# Mutating a minibinder against a DUF1499 protein

A phenylalanine sits on a strand of a DUF1499 domain-containing protein from Bacillaceae, its oily ring surrounded by a site rich in charged residues. That protein is our target, and the binder is a helical miniprotein of 89 residues. Every structure and binding effect here is computed, and none is measured.

Target sequence: MALSHVLVGIIKSFEETKENPKVPELKTRYYRKTRDKMIEIVQQTIKQKLPKWKLKKVDPERGEIVVSKGSSLMIITVFKMTGMQSAIDVYCSKDGFLGDFGTSYTNIQQFFKALHTEVQPEKGN

Starting binder: MSQYDEQREKGQALYDNGDISDDQYAYFLSILAQYRRSENIVAELGAADARGDFSAETRQRFGEENVKRRITLMELRRLLRQWAYEASQ

Each variant is compared with its parent sequence, the best binder up to that point.

## Phe62Tyr/Tyr85Arg/Ser88Thr

Would I regret ordering Phe62Tyr/Tyr85Arg/Ser88Thr? Probably, as predicted binding gets far worse. On the parent's third helix, Phe62 rests against target Leu7 and Phe14, Tyr85 meets target Thr82, and Ser88 has no lasting partner. The variant cannot be placed reliably on the target, and no single mutation can be blamed.

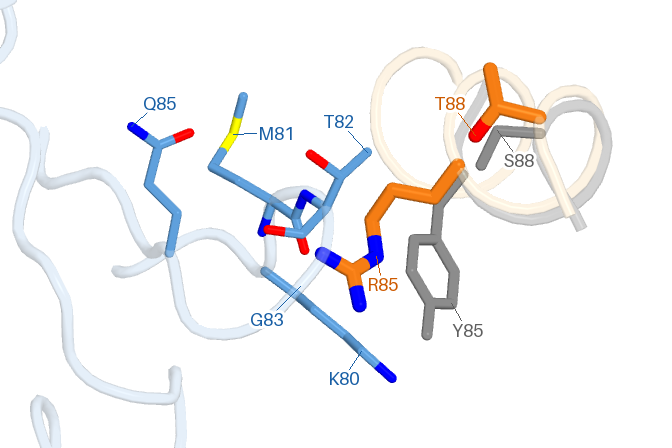
Tyr85Arg and Ser88Thr overlaid on the parent's pose near target Lys80, Met81 and Thr82, with old side chains gray, new ones orange and target residues blue. Here and below, any dashes link polar atoms that lie close in one sampled model; only those that persist from model to model count as bonds in the text.

## Glu75Gln

Is Glu75Gln likely to hurt the interaction? Yes, it is predicted to hurt badly. Glu75, on the binder's third helix, forms a salt bridge with target Arg62. Glutamine is similar in size but neutral, so the missing charge may be why no convincing complex emerges.

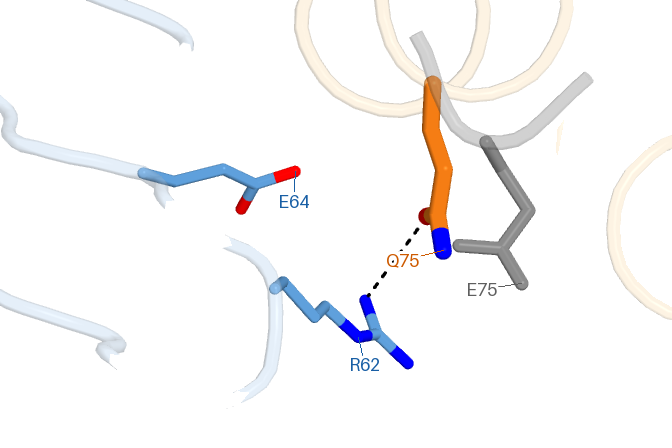
Glu75Gln beside target Arg62 and Glu64.

## Ala50Gln/Arg59Glu

How is binding affected by Ala50Gln/Arg59Glu? Very negatively in the prediction, which finds no dependable binding position. In the parent, second-helix Ala50 grazes target Val6, and third-helix Arg59 brushes target Gly96 and Phe97. Such faint contacts do not explain so large a loss.

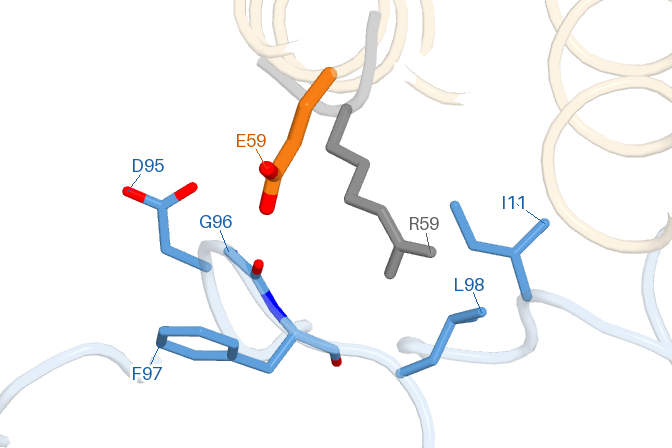
Arg59Glu overlaid on the parent's pose near target Asp95, Gly96 and Phe97.

## Arg70Leu

Does Arg70Leu make the binder less sticky? Yes, it is modelled as far less sticky, with its placement uncertain. Third-helix Arg70 forms a salt bridge with target Glu16, hydrogen-bonds to the target's Val90 backbone and leans on its Tyr91. Leucine cannot make those polar bonds and presumably offers too little packing in return.

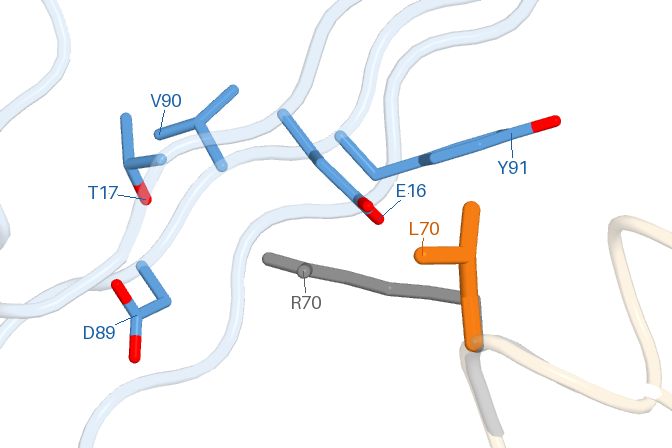
Arg70Leu overlaid on the parent's pose near target Glu16, Val90 and Tyr91.

## Arg70Phe

Is Arg70Phe an order I'd regret? No, predicted binding improves greatly. Phenylalanine also gives up arginine's polar bonds, but it settles against target Glu16, Ile75, Val90 and Tyr91. A broad, flat ring probably covers these strands better than leucine can. Binder Asp49 and Met74 also gain contacts with target Leu98 and Asp89, respectively. This becomes the parent sequence.

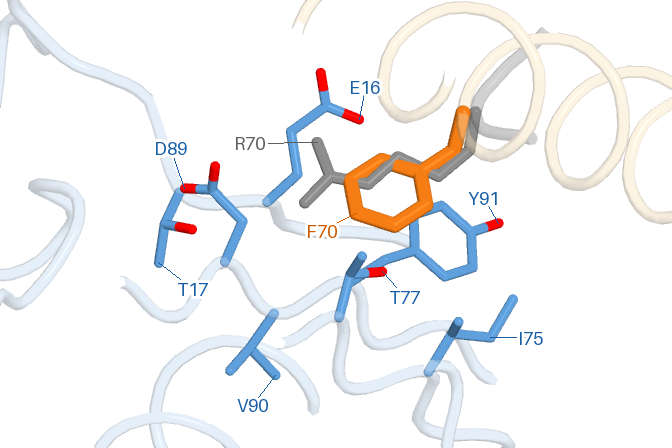
Arg70Phe among target Glu16, Ile75, Val90 and Tyr91.

## Ile71Gln/Arg81Tyr

Should we expect Ile71Gln/Arg81Tyr to harm the interaction? No, it is predicted to help. On the third helix, Ile71 only skims target Glu64, whereas glutamine's amide hydrogen-bonds to it. Tyr81 replaces arginine's salt bridge to target Glu19 with a hydrogen bond and still lies against target Phe79 and Met81.

Binder Phe62 picks up target Ile10, while binder Asp49 leaves target Leu98. Either mutation could supply the gain, and both join the parent sequence.

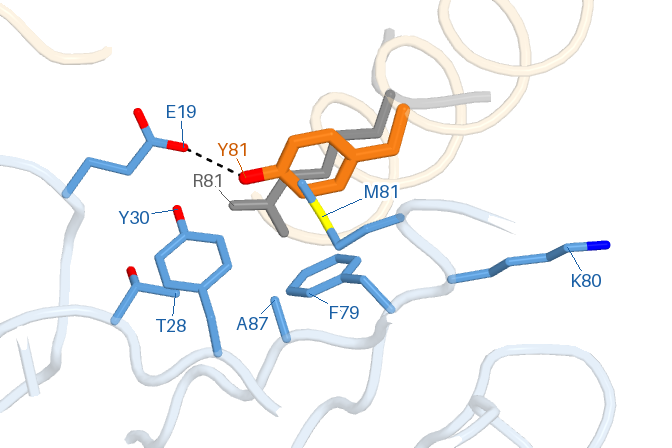
Arg81Tyr beside target Glu19, Phe79 and Met81.

## Ala43Ile/Asn66Tyr

What does Ala43Ile/Asn66Tyr do to binding? Predicted binding falls sharply. Third-helix Asn66 touches target Phe14 and hydrogen-bonds to target Tyr91, while tyrosine touches both rings without that bond. On the second helix, Ile43 loses alanine's light contact with target Leu3 and Val6. The missing hydrogen bond is a plausible cause, though the two mutations are not separated.

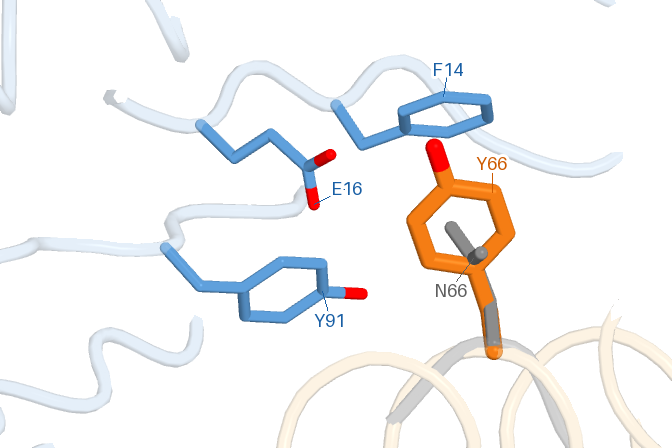
Asn66Tyr beside target Phe14, Glu16 and Tyr91.

## Gly11Ala/Asp23Ala

Is the binder less sticky with Gly11Ala/Asp23Ala? No, it is modelled as about equally sticky. These positions, on the first and second helices, have no regular target partner before or after. Binder Phe62 slips off target Ile10 at no apparent cost. The parent sequence stays.

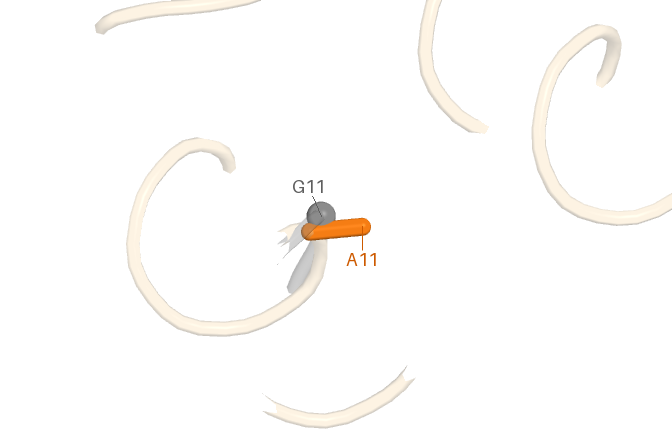
Gly11Ala, with no target residue close enough to draw.

## Gly46Ile

Would ordering Gly46Ile be cause for regret? Not really, since predicted binding is about unchanged. Second-helix Gly46 lies just within reach of target Val6, Gly9 and Ile10. Isoleucine makes fuller contact with that Ile10, but this appears to add little and is not carried forward.

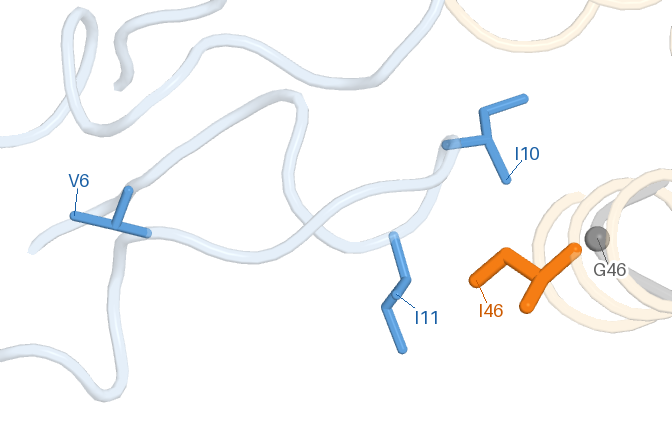
Gly46Ile near target Val6, Ile10 and Ile11.

## Arg59Leu

Is Arg59Leu likely to weaken the interaction? No, the computed interaction stays much the same. Binder Arg59 rests on target Phe97 in this parent, and leucine rests on target Ile10 instead. It looks like an even trade, and the parent keeps arginine.

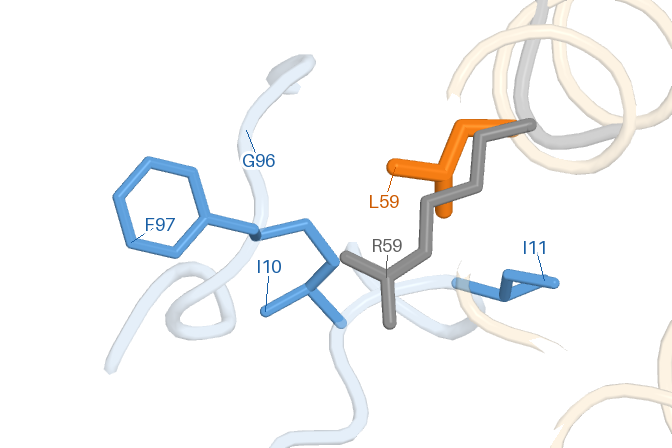
Arg59Leu near target Ile10 and Phe97.

## Glu6Tyr/Ala43Val/Met74Phe

How does binding respond to Glu6Tyr/Ala43Val/Met74Phe? Very poorly, according to the prediction. Binder Tyr6 loses glutamate's glancing contact with target Asn20, and binder Val43 meets target Leu3. Third-helix Met74 lies across target Thr77, Phe79 and Asp89, while phenylalanine swaps Asp89 for target Arg62.

Nearby, binder Phe70 gains target Thr77, but binder Arg78 leaves target Phe79 and binder Tyr81 loses its bond to target Glu19. A rigid ring may fit less well than flexible methionine, although the other mutations could contribute.

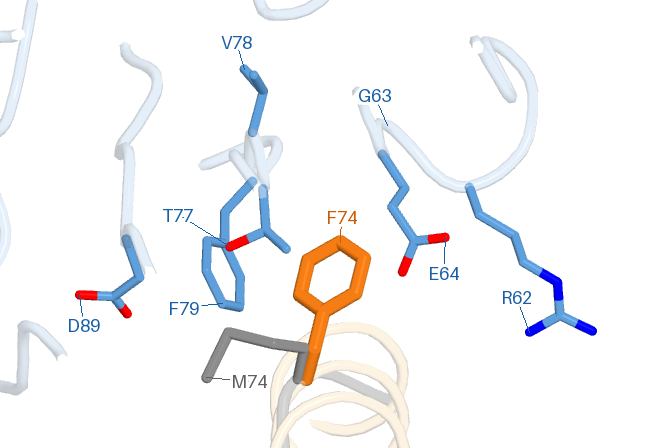
Met74Phe among target Arg62, Thr77, Phe79 and Asp89.

## Arg69His

Does Arg69His loosen the binder's grip? Yes, the predicted grip is far weaker. Third-helix Arg69 forms a salt bridge with target Glu16, whereas histidine, shorter and mostly neutral, finds no stable partner. Binder Phe62 also loses target Ile10 and Phe14, and binder Asn66 loses its bond to target Tyr91. The salt bridge may hold this whole stretch in place.

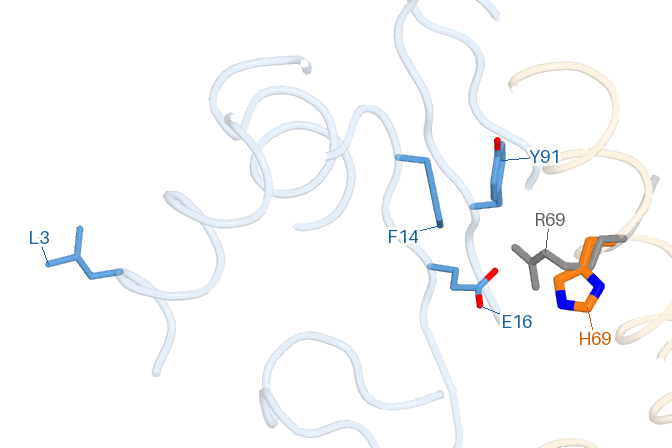
Arg69His near target Phe14, Glu16 and Tyr91.

## Arg51Asn/Arg77Lys

Might I regret ordering Arg51Asn/Arg77Lys? Probably, because predicted binding is far worse, with no trustworthy docking arrangement. In the parent, third-helix Arg77 has several target partners: salt bridges to Glu19 and Asp89, a hydrogen bond to Thr28 and packing against Phe79. Second-helix Arg51 has no persistent ones, but it could matter within the binder, so the contacts cannot assign blame.

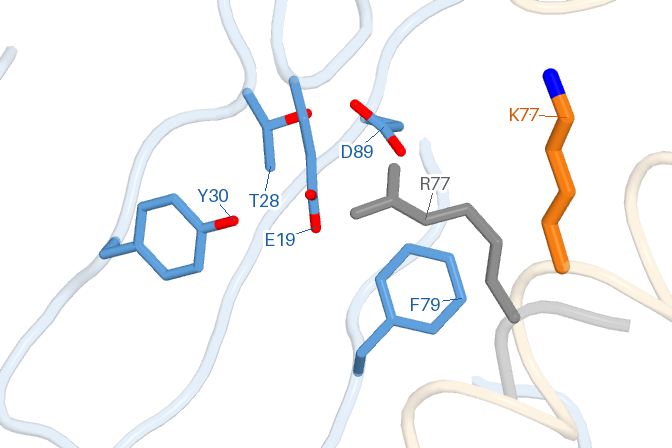
Arg77Lys overlaid on the parent's pose near target Glu19, Thr28, Phe79 and Asp89.

## Gly46Leu/Asp49Ser/Asn66Trp

Will Gly46Leu/Asp49Ser/Asn66Trp hurt the interaction? Yes, the predicted damage is large. On the second helix, Leu46 makes no consistent contact, and Ser49 only grazes target Ile10, which aspartate presses against. That Ile10 gains binder Phe54 but loses binder Phe62, and binder Phe70 loses target Asp89.

Like tyrosine, binder Trp66 touches target Phe14 and Tyr91 without asparagine's hydrogen bond. This again suggests the bond matters, without isolating it.

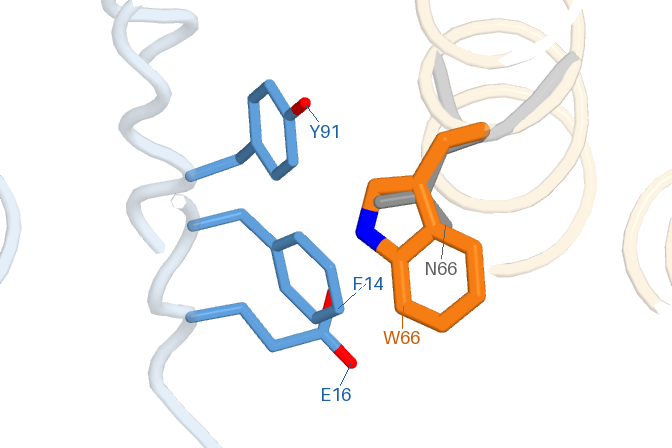
Asn66Trp beside target Phe14, Glu16 and Tyr91.

## Arg77Tyr

How is binding affected by Arg77Tyr? Hardly at all, in the prediction. Tyrosine keeps the contact with target Phe79 while giving up arginine's salt bridges and hydrogen bond, and binder Tyr81 loses its bond to target Glu19. That polar network seems replaceable, perhaps because ring packing compensates. The parent sequence is unchanged.

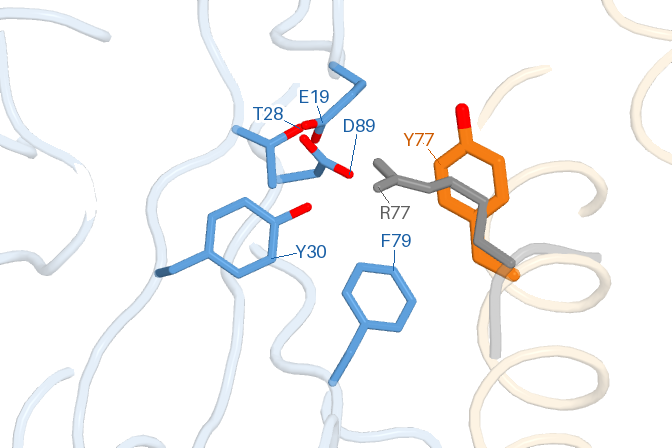
Arg77Tyr near target Glu19, Phe79 and Asp89.

## Tyr27His/Asp49Met/Arg77Lys

Does the binder become less sticky with Tyr27His/Asp49Met/Arg77Lys? No, it is predicted to become stickier, and all three mutations are kept. Binder Lys77 retains target Phe79 and the salt bridge to target Asp89, but lets go of target Glu19 and Thr28. Second-helix position 27 has no regular target partner either way, and Met49 loses aspartate's contact with target Ile10. Binder Phe62 also leaves that Ile10, and binder Tyr81 loses its bond to target Glu19.

These contacts do not explain the gain. Lysine is tolerated here, which casts suspicion on Arg51Asn, or the pairing, in the earlier Arg51Asn/Arg77Lys variant.

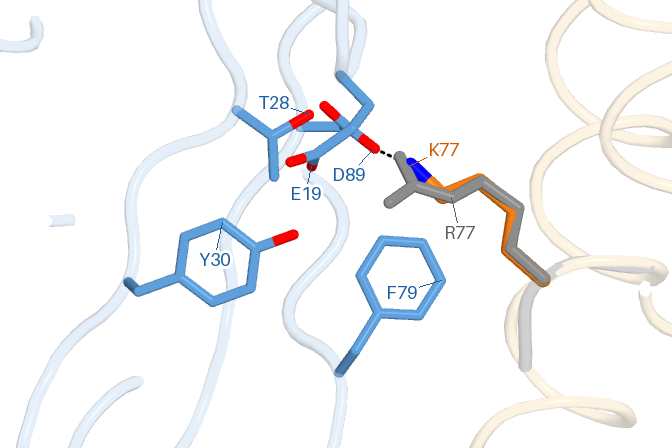
Arg77Lys near target Glu19, Thr28, Phe79 and Asp89.

## What this target wants

The best design carries Tyr27His/Asp49Met/Arg70Phe/Ile71Gln/Arg77Lys/Arg81Tyr. Its interface is modelled with confidence, and its predicted binding is far better than the starting binder's.

Final binder: MSQYDEQREKGQALYDNGDISDDQYAHFLSILAQYRRSENIVAELGAAMARGDFSAETRQRFGEENVKRFQTLMELKRLLYQWAYEASQ

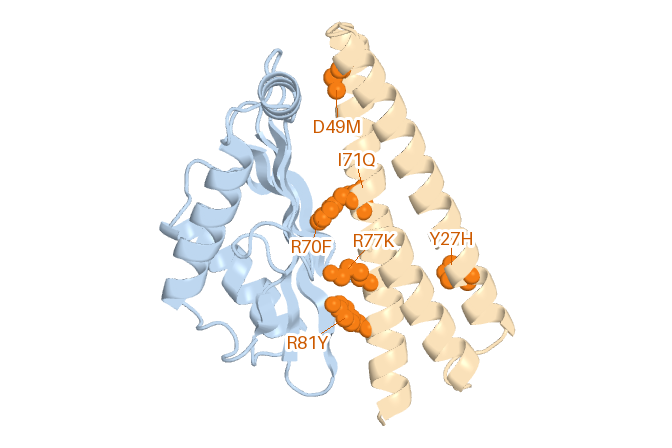
The final complex, with the target pale blue, the binder pale orange and side chains that differ from the start as orange spheres.

The predictions favor a third helix that lies across the target's strands. The clearest preference is phenylalanine at binder position 70, against target Ile75, Val90 and Tyr91. Around target Phe79, the favored binder places flexible Met74, Arg78 and aromatic Tyr81, while position 77 accepts arginine, tyrosine or, in some settings, lysine.

They also favor matched polar partners: positive Arg69 for target Glu16, and negative Glu75, which pairs with target Arg62 in the starting complex. Amides at binder positions 66 and 71 appear to suit target Tyr91 and Glu64, though this evidence, like that for Tyr81, comes from combined mutations.

Extra contact with target Ile10 brings no evident reward. The predictions argue against leucine at binder position 70, histidine at 69 and glutamine at 75, and more tentatively against bulky rings at 66 and 74 or asparagine at 51.